The starting design was an 81-residue minibinder, with two helices and an aromatic, acidic tail, that had no well-defined seat on its target, a YjjG-family noncanonical pyrimidine nucleotidase from Flavobacteriaceae. All structures and outcomes described here were computed, and remain predictions untested by experiment.

Target sequence: MAQLELTDIFFDLDHTLWDFEKNSEITFNLIFEKHSINIDLNSFMNVYRPVNFKYWNMYRRNQIDSENLRFYRLKEVFETLKIKSDKQLINLIAEEYINYLSDQIHLFPDAQLTLNYLANKYRLHIITNGFEKIQHKKIKSSKIDHFFETVTTAEGSGFKKPDQRIFEHALKKAKTHQHNSLMIGDSLEADIQGAKDFGMEAIYFGKKPNFEIDYVENLKDLKTVL

Starting binder sequence: MSIEEFLEELLEELEEIMYELGQMMIIIYENDDDDDDDDDDELYKFLLRFSNKLRFIFWEIFMYMKDNGLLDGYDYWYDYF

Co-folded model of the target and the binder:
């Protein structure tokens, strides 16, 4: 199956271009320093990651709303680490985290250079399960917004990956077709399988999986295959 | 059933248990308006310790499966904030 007519590349944002884990860690560090919270950042992040994952899974399953997710993920971490906190402090940190996170600028290595290379050959787009204003702020803050002709979000479209309807919406917005289009992302189910089920080509961004799939471990490797 | 299917089912069961524990902990916290009741404090602390043990087990299984490309039927989610 040849990619003779590839014209459009659709990227996931978080964990593909925008280094969410790094930016999250930096954001918490800034907040803890700002408020003189004496906490070992590595210990905090080691508890936070699985707790945050749990609450986001609950949110995905409609078992918690966003307000309670923001509060309880922090409350549980502080209680696990036996750090004194009250409701007012937790709410302050939760609000500042949201506000400061999307201001962070860190991309995965070689993202700018890779996007610059690909933009000379292809039209570039974003498909993200995130929120409209937040995702636009991330790409603007990290200075990659100018590379993308369209940005499709779950909030804006009303559907999320791997639902085929978000891919359909994105292709209509970009005025292109699935056989001319490539999806690049870090989620095997949402990005790769979702795109393939819709009829798009896909490249997984991440460590080599245990099964056969087109993949790159580093963004710069896209320049050798595209 | 394959080992991958077993581990995915185990993750889903652990998620359900952790969800139920989390809901109980939230209820105890929200009902704690005058806390001279040591029994509620001890129950909350027990549930937190138990939840932490399950979370540790869950996270180890999840990360093993993710790092080895074994999550083809399990949707994992990354936060957006």
């Amino acid at each position: 199956m040849a990619q003779l007519e590839l014209t459009d590349i659709f990227f996931d944002l978080d964990h593909t271009l925008w280094d969410f884990e790094k930016n999250s860690e930096i954001t918490f560090n800034l907040i803890f320093e700002k408020h003189s919270i004496n906490i070992d950042l590595n210990s905090f992040m080691n508890v936070y990651r699985p707790v945050n994952f749990k609450y986001w899974n609950m949110y995905r399953r409609n078992q918690i709303d966003s307000e309670n997710l923001r509060f309880y993920r922090l409350k549980e971490v502080f209680e696990t680490l036996k750090i004194k906190s009250d409701k007012q402090l937790i709410n302050l940190i939760a609000e500042e985290y949201i506000n400061y996170l999307s201001d962070q600028i860190h991309l995965f290595p070689d993202a700018q250079l890779t996007l610059n290379y690909l933009a000379n050959k292809y039209r570039l787009h974003i498909i993200t399960n995130g929120f409209e204003k937040i995702q636009h702020k991330k790409i603007k803050s990290s200075k990659i917004d100018h590379f993308f002709e369209t940005v499709t979000t779950a909030e804006g479209s009303g559907f999320k990956k791997p639902d085929q309807r978000i891919f359909e919406h994105a292709l209509k917005k970009a005025k292109t077709h699935q056989h001319n289009s490539l999806m690049i992302g870090d989620s095997l189910e949402a990005d790769i399988q979702g795109a393939k089920d819709f009829g798009m080509e896909a490249i997984y961004f991440g460590k080599k999986p245990n099964f056969e799939i087109d993949y790159v471990e580093n963004l710069k490797d896209l320049k050798t295959v595209l | 059933m394959s080992i991958e299917e077993f581990l995915e089912e185990l993750l889903e069961e652990l998620e359900e248990i952790m969800y139920e524990l989390g809901q109980m902990m939230i209820i105890i916290y929200e009902n704690d308006d005058d806390d001279d009741d040591d029994d509620d404090d001890e129950l909350y602390k027990f549930l937190l310790r138990f939840s932490n043990k399950l979370r540790f087990i869950f996270w180890e299984i999840f990360m093993y499966m993710k790092d080895n490309g074994l999550l083809d039927g399990y949707d994992y989610w990354y936060d957006y904030f």

Each variant was made from the best design so far, the incumbent, and its mutations were carried forward only if it displaced that design.

## Variant 1: M25R

M25, in the binder's first helix, had no assignable partners while the pose was uncertain. With M25R, the predicted affinity fell. The binder still could not be placed reliably, so no contact explained the loss, and the starting design remained the incumbent.

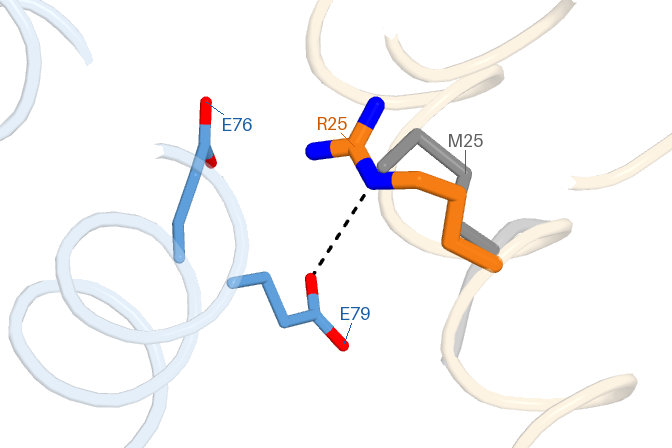
M25R near target E76 and E79, with the old binder overlaid on the new pose, the old side chain gray, the new one orange and target residues blue. Throughout, dashed lines are the polar contacts of just the one model drawn; a bond that most other predictions lack is treated as absent in the text.

## Variant 2: Y19D

Y19D exchanged a first-helix tyrosine, likewise without known partners, for a small acid. Its effect was to improve predicted binding, and it was kept. The binder now took a definite pose, with D19 forming a salt bridge to target R61 and resting against target Q63. That charge pair probably helped fix the helix in place.

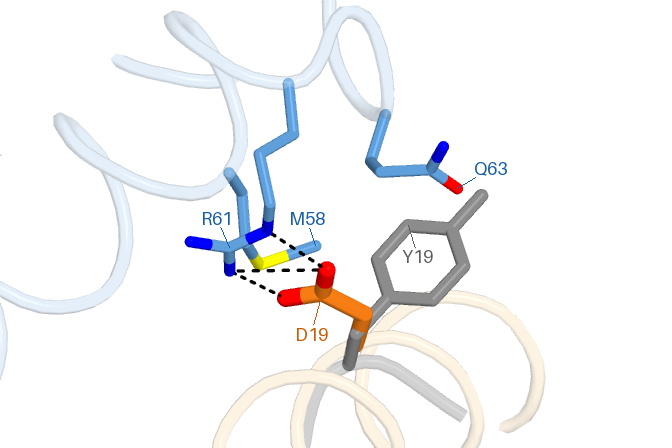
Y19D with target M58, R61 and Q63.

## Variant 3: F81E

The binder's last residue, F81, lay against target W56, R70, I98 and F131, its backbone hydrogen-bonded to R73. When F81E was introduced, the computed verdict was improvement, and the variant became the incumbent. E81 retained the contacts with W56, I98 and R73 and formed a salt bridge with R70. Pairing with this arginine apparently outweighed the loss of packing on F131 by both this residue and binder Y80.

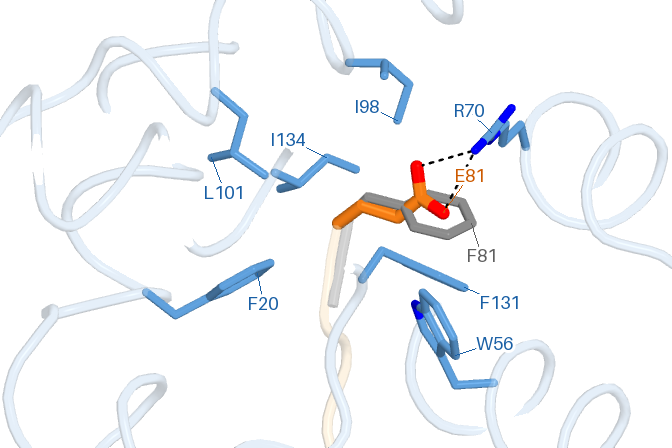
F81E among target W56, R70, I98 and F131.

## Variant 4: E81H

E81H put histidine in place of the glutamate paired with target R70. Against the incumbent, it was at a large disadvantage in predicted binding. The pose became uncertain again, plausibly because a mostly neutral ring could not replace the carboxylate as a partner for arginine.

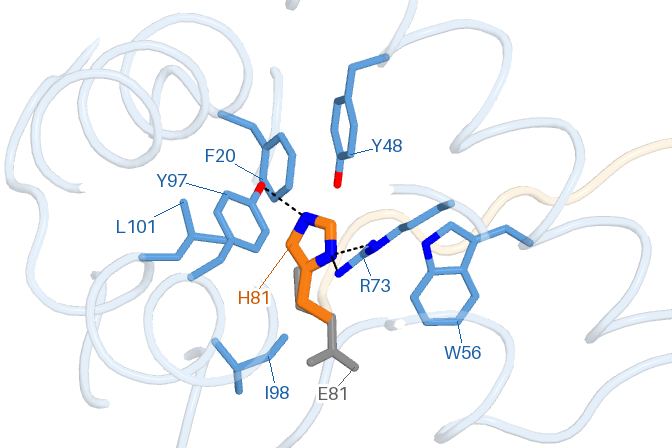
E81H with target residues including W56, R73 and I98.

## Variant 5: G22D/F58L

Binder G22 only grazed target M58, while F58, in the second helix, rested on target F53. Relative to the incumbent, G22D/F58L was predicted to bind far worse. No reliable pose emerged, and this variant alone could not divide the blame between its mutations.

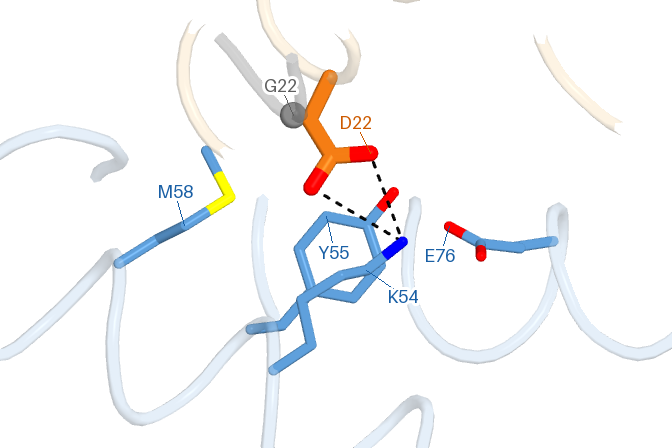
G22D with target K54, Y55, M58 and E76.

## Variant 6: W59F

W59, in the binder's second helix, covered target R49, P50 and F53. With W59F, the modelled affinity fell steeply. The binder again lacked a settled position, suggesting that this patch needed the broad face of an indole and that a smaller aromatic ring was insufficient.

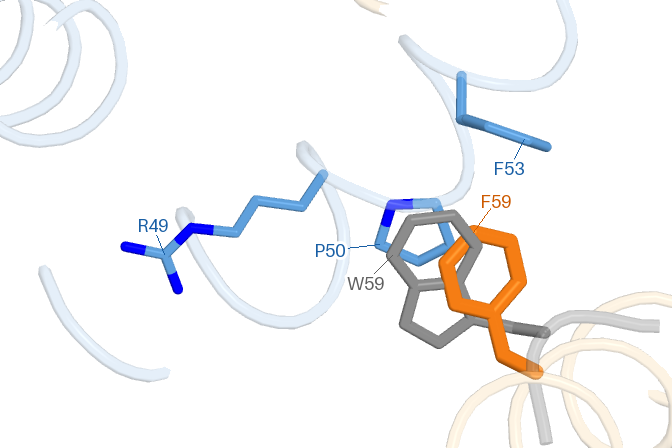
W59F beside target R49, P50 and F53.

## Variant 7: F58L

F58L, now alone, replaced the ring lying against target F53. It sharply reduced predicted binding. Leucine still touched F53, but its branched side chain was presumably a poor substitute for ring-to-ring packing. This mutation could have accounted for the loss with G22D/F58L, leaving the effect of G22D unknown.

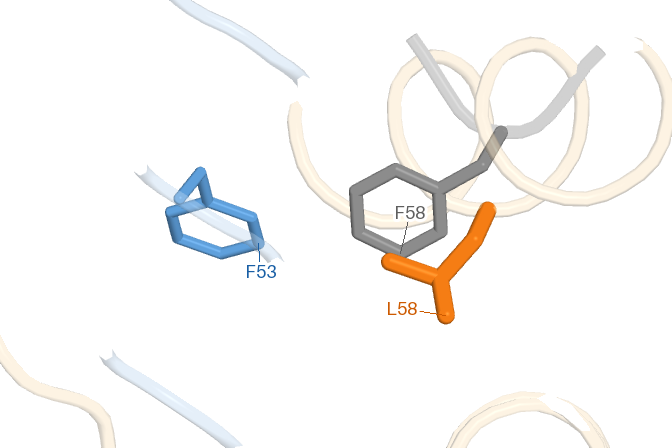
F58L beside target F53.

## Variant 8: E15K

E15, in the first helix, lay along target R61 and formed a salt bridge with it. For E15K, the computed verdict was severe impairment. K15 touched target N57 and R61, setting positive charge beside positive charge. Binder E12 took up a bridge to R61, but apparently could not offset the repulsion and the tail's lost backbone hydrogen bonds to target N57 and R60.

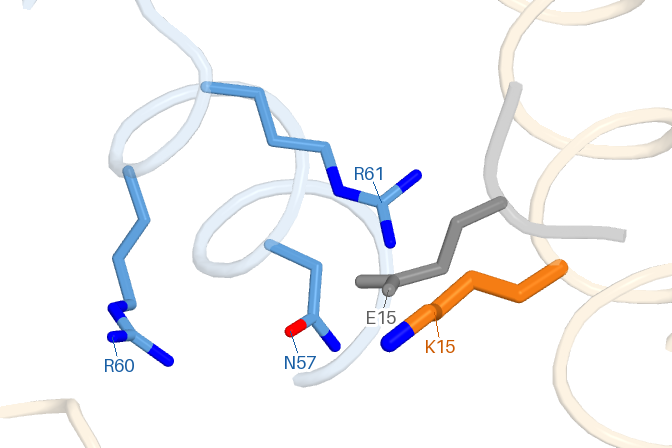
E15K with target N57, R60 and R61.

## Variant 9: Y29D

Y29, late in the first helix, leaned on target F71, Y72 and K75. Between Y29D and the incumbent, the predicted advantage went to the variant, which took over. D29 still touched Y72 and K75, adding a hydrogen bond to the former and a salt bridge to the latter, while binder R55 paired with target E76. These gains seemed to outweigh the nearby negative charge of target E79 and the loss of binder E30's hydrogen bond to Y72.

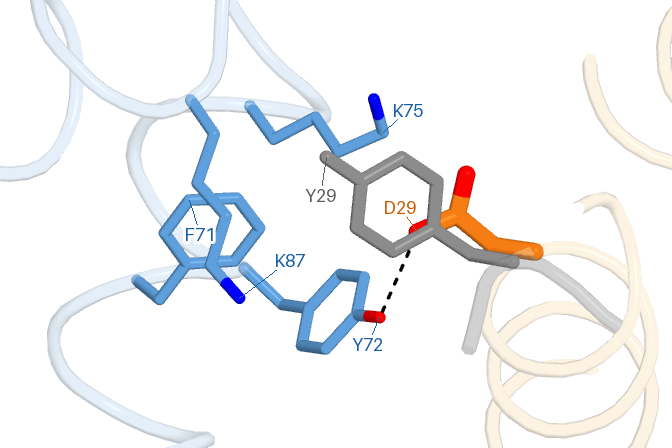
Y29D with target F71, Y72, K75 and K87.

## Variant 10: E81L

E81L offered a hydrophobic side chain where glutamate touched target W56 and I98 and bridged to R70. It was predicted to bind worse than the incumbent. Leucine kept that packing, reached target I134 and added a backbone hydrogen bond to W56, but gave up the salt bridge. Phenylalanine, histidine and leucine had all fared worse than glutamate, pointing to charge as the deciding property.

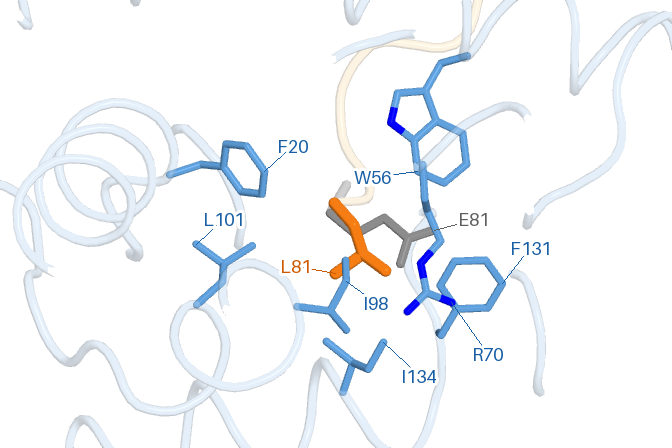
E81L among target W56, R70, I98 and I134.

## Variant 11: F62Y/W77D

F62, in the second helix, touched target F53. In the tail, W77 nestled among target W56, Y59, R60 and K160, its backbone hydrogen-bonded to N57. With F62Y/W77D, the expected affinity fell. Y62 stayed on F53, whereas D77 lost the tryptophan's contacts and lay against target H15, near the like charge of D186. Binder D75 also lost its salt bridge to R60. W77D was the likelier cause, although neither mutation was tried alone.

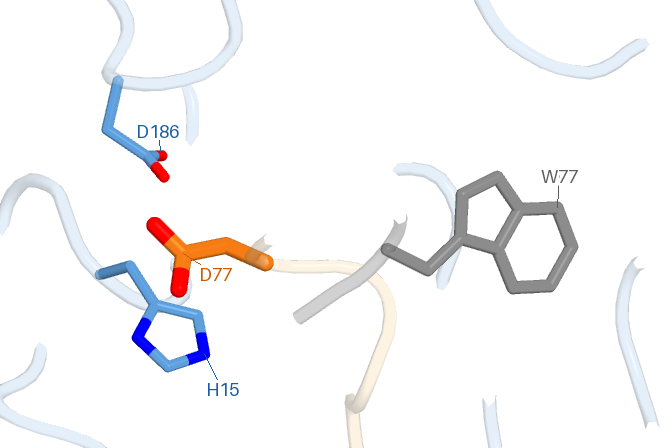
W77D near target H15 and D186, with the old binder overlaid on the new pose.

## Variant 12: L71R

L71, in the loop after the second helix, only brushed target L188 and F211. The effect of L71R was to reduce predicted binding greatly. Arginine found no lasting partner, and contacts shifted elsewhere, with binder D72 leaving F211 and binder D75 losing its backbone hydrogen bond to target R60. The leucine may have mattered mainly by shaping the loop.

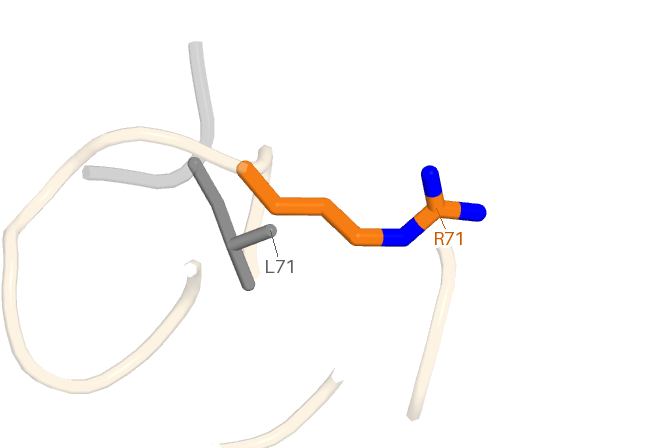
L71R, with no target residue near enough to draw.

## Variant 13: L71I

L71I replaced the same lightly contacting leucine with its isomer. The computed verdict was again severe impairment. Isoleucine made no persistent target contact, and the same D72 and D75 contacts disappeared, along with the D75 salt bridge. Since hydrophobicity alone did not suffice, the loop probably depended on leucine's particular shape.

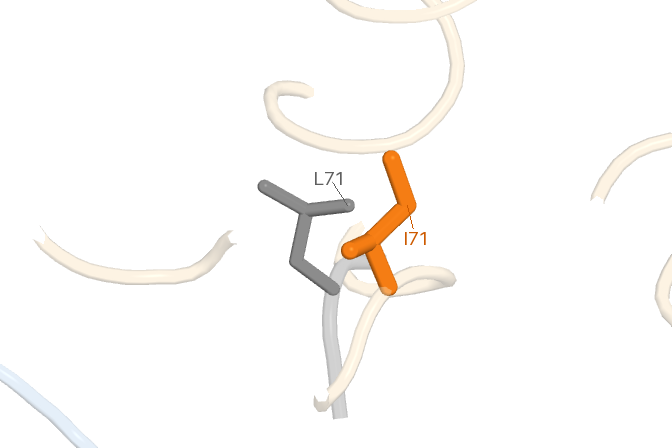
L71I, with no target residue within drawing range.

## Variant 14: M25R/D72L

Binder M25 had no consistent target partner, and D72, in the loop, rested on target F211. Between M25R/D72L and the incumbent, predicted binding favored the variant, and both mutations were kept. R25 formed salt bridges with target E76 and E79 despite the nearby positive charge of K54, while L72 held no stable contact. Binder M18 also met target K54, and binder E30 hydrogen-bonded to target N68.

The new bridges offered a plausible explanation, but the share owed to D72L was unresolved. M25R alone had hurt the starting design, so any benefit may have required an established pose or its companion mutation.

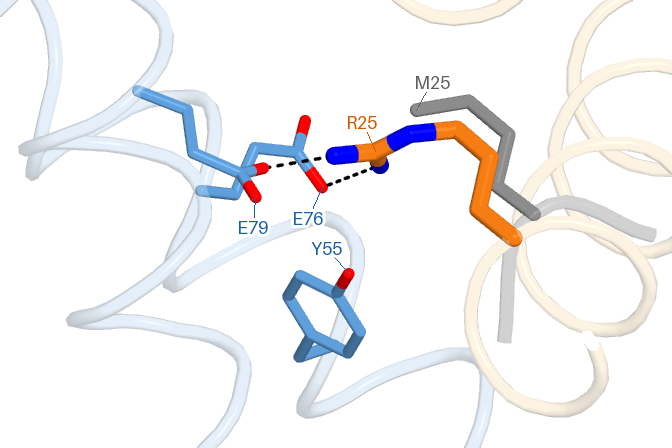
M25R with target Y55, E76 and E79.

## Variant 15: E15L

E15L removed the charge from the glutamate bridging to target R61. Relative to the incumbent, it was expected to bind worse. Leucine lay against target N57 and R61, and binder E12 again supplied a substitute bridge, while binder D75 lost its backbone hydrogen bond to target R60. The losses with both lysine and leucine suggested a need for an acid at position 15 itself.

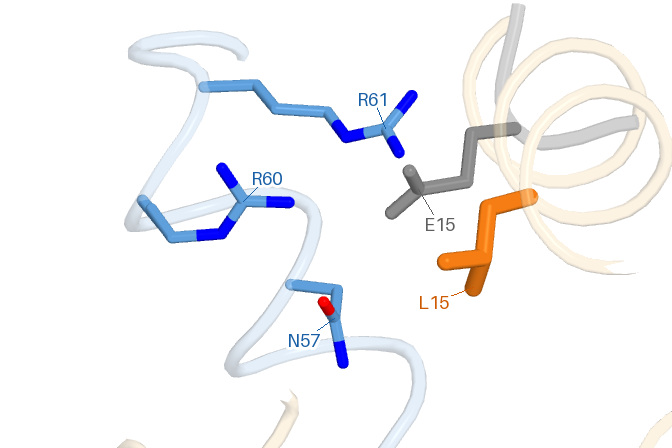
E15L with target N57, R60 and R61.

## The final design

The best design was variant 14, carrying Y19D/M25R/Y29D/D72L/F81E. It had a confidently modelled interface and was predicted to bind far better than the start.

Final binder sequence: MSIEEFLEELLEELEEIMDELGQMRIIIDENDDDDDDDDDDELYKFLLRFSNKLRFIFWEIFMYMKDNGLLLGYDYWYDYE

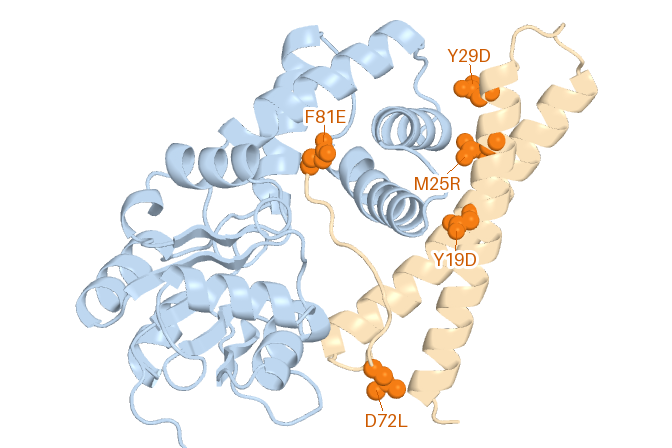
The final complex, with the target pale blue, the binder pale orange and side chains that differ from the start as orange spheres.

The predictions favored a binder that met the target's basic residues with acids: E15 and D19 for R61, D29 for K75, and E81 for R70. Binder R25 complemented the acidic target residues E76 and E79, though it was favored only in a variant that also carried D72L. Large aromatics were preferred elsewhere, with F58 and W59 around target F53, and probably W77 beside target W56 and Y59. The changes to avoid were neutralizing or reversing the paired acids, shrinking those aromatics, and replacing binder L71, which made little direct contact yet did not tolerate even isoleucine.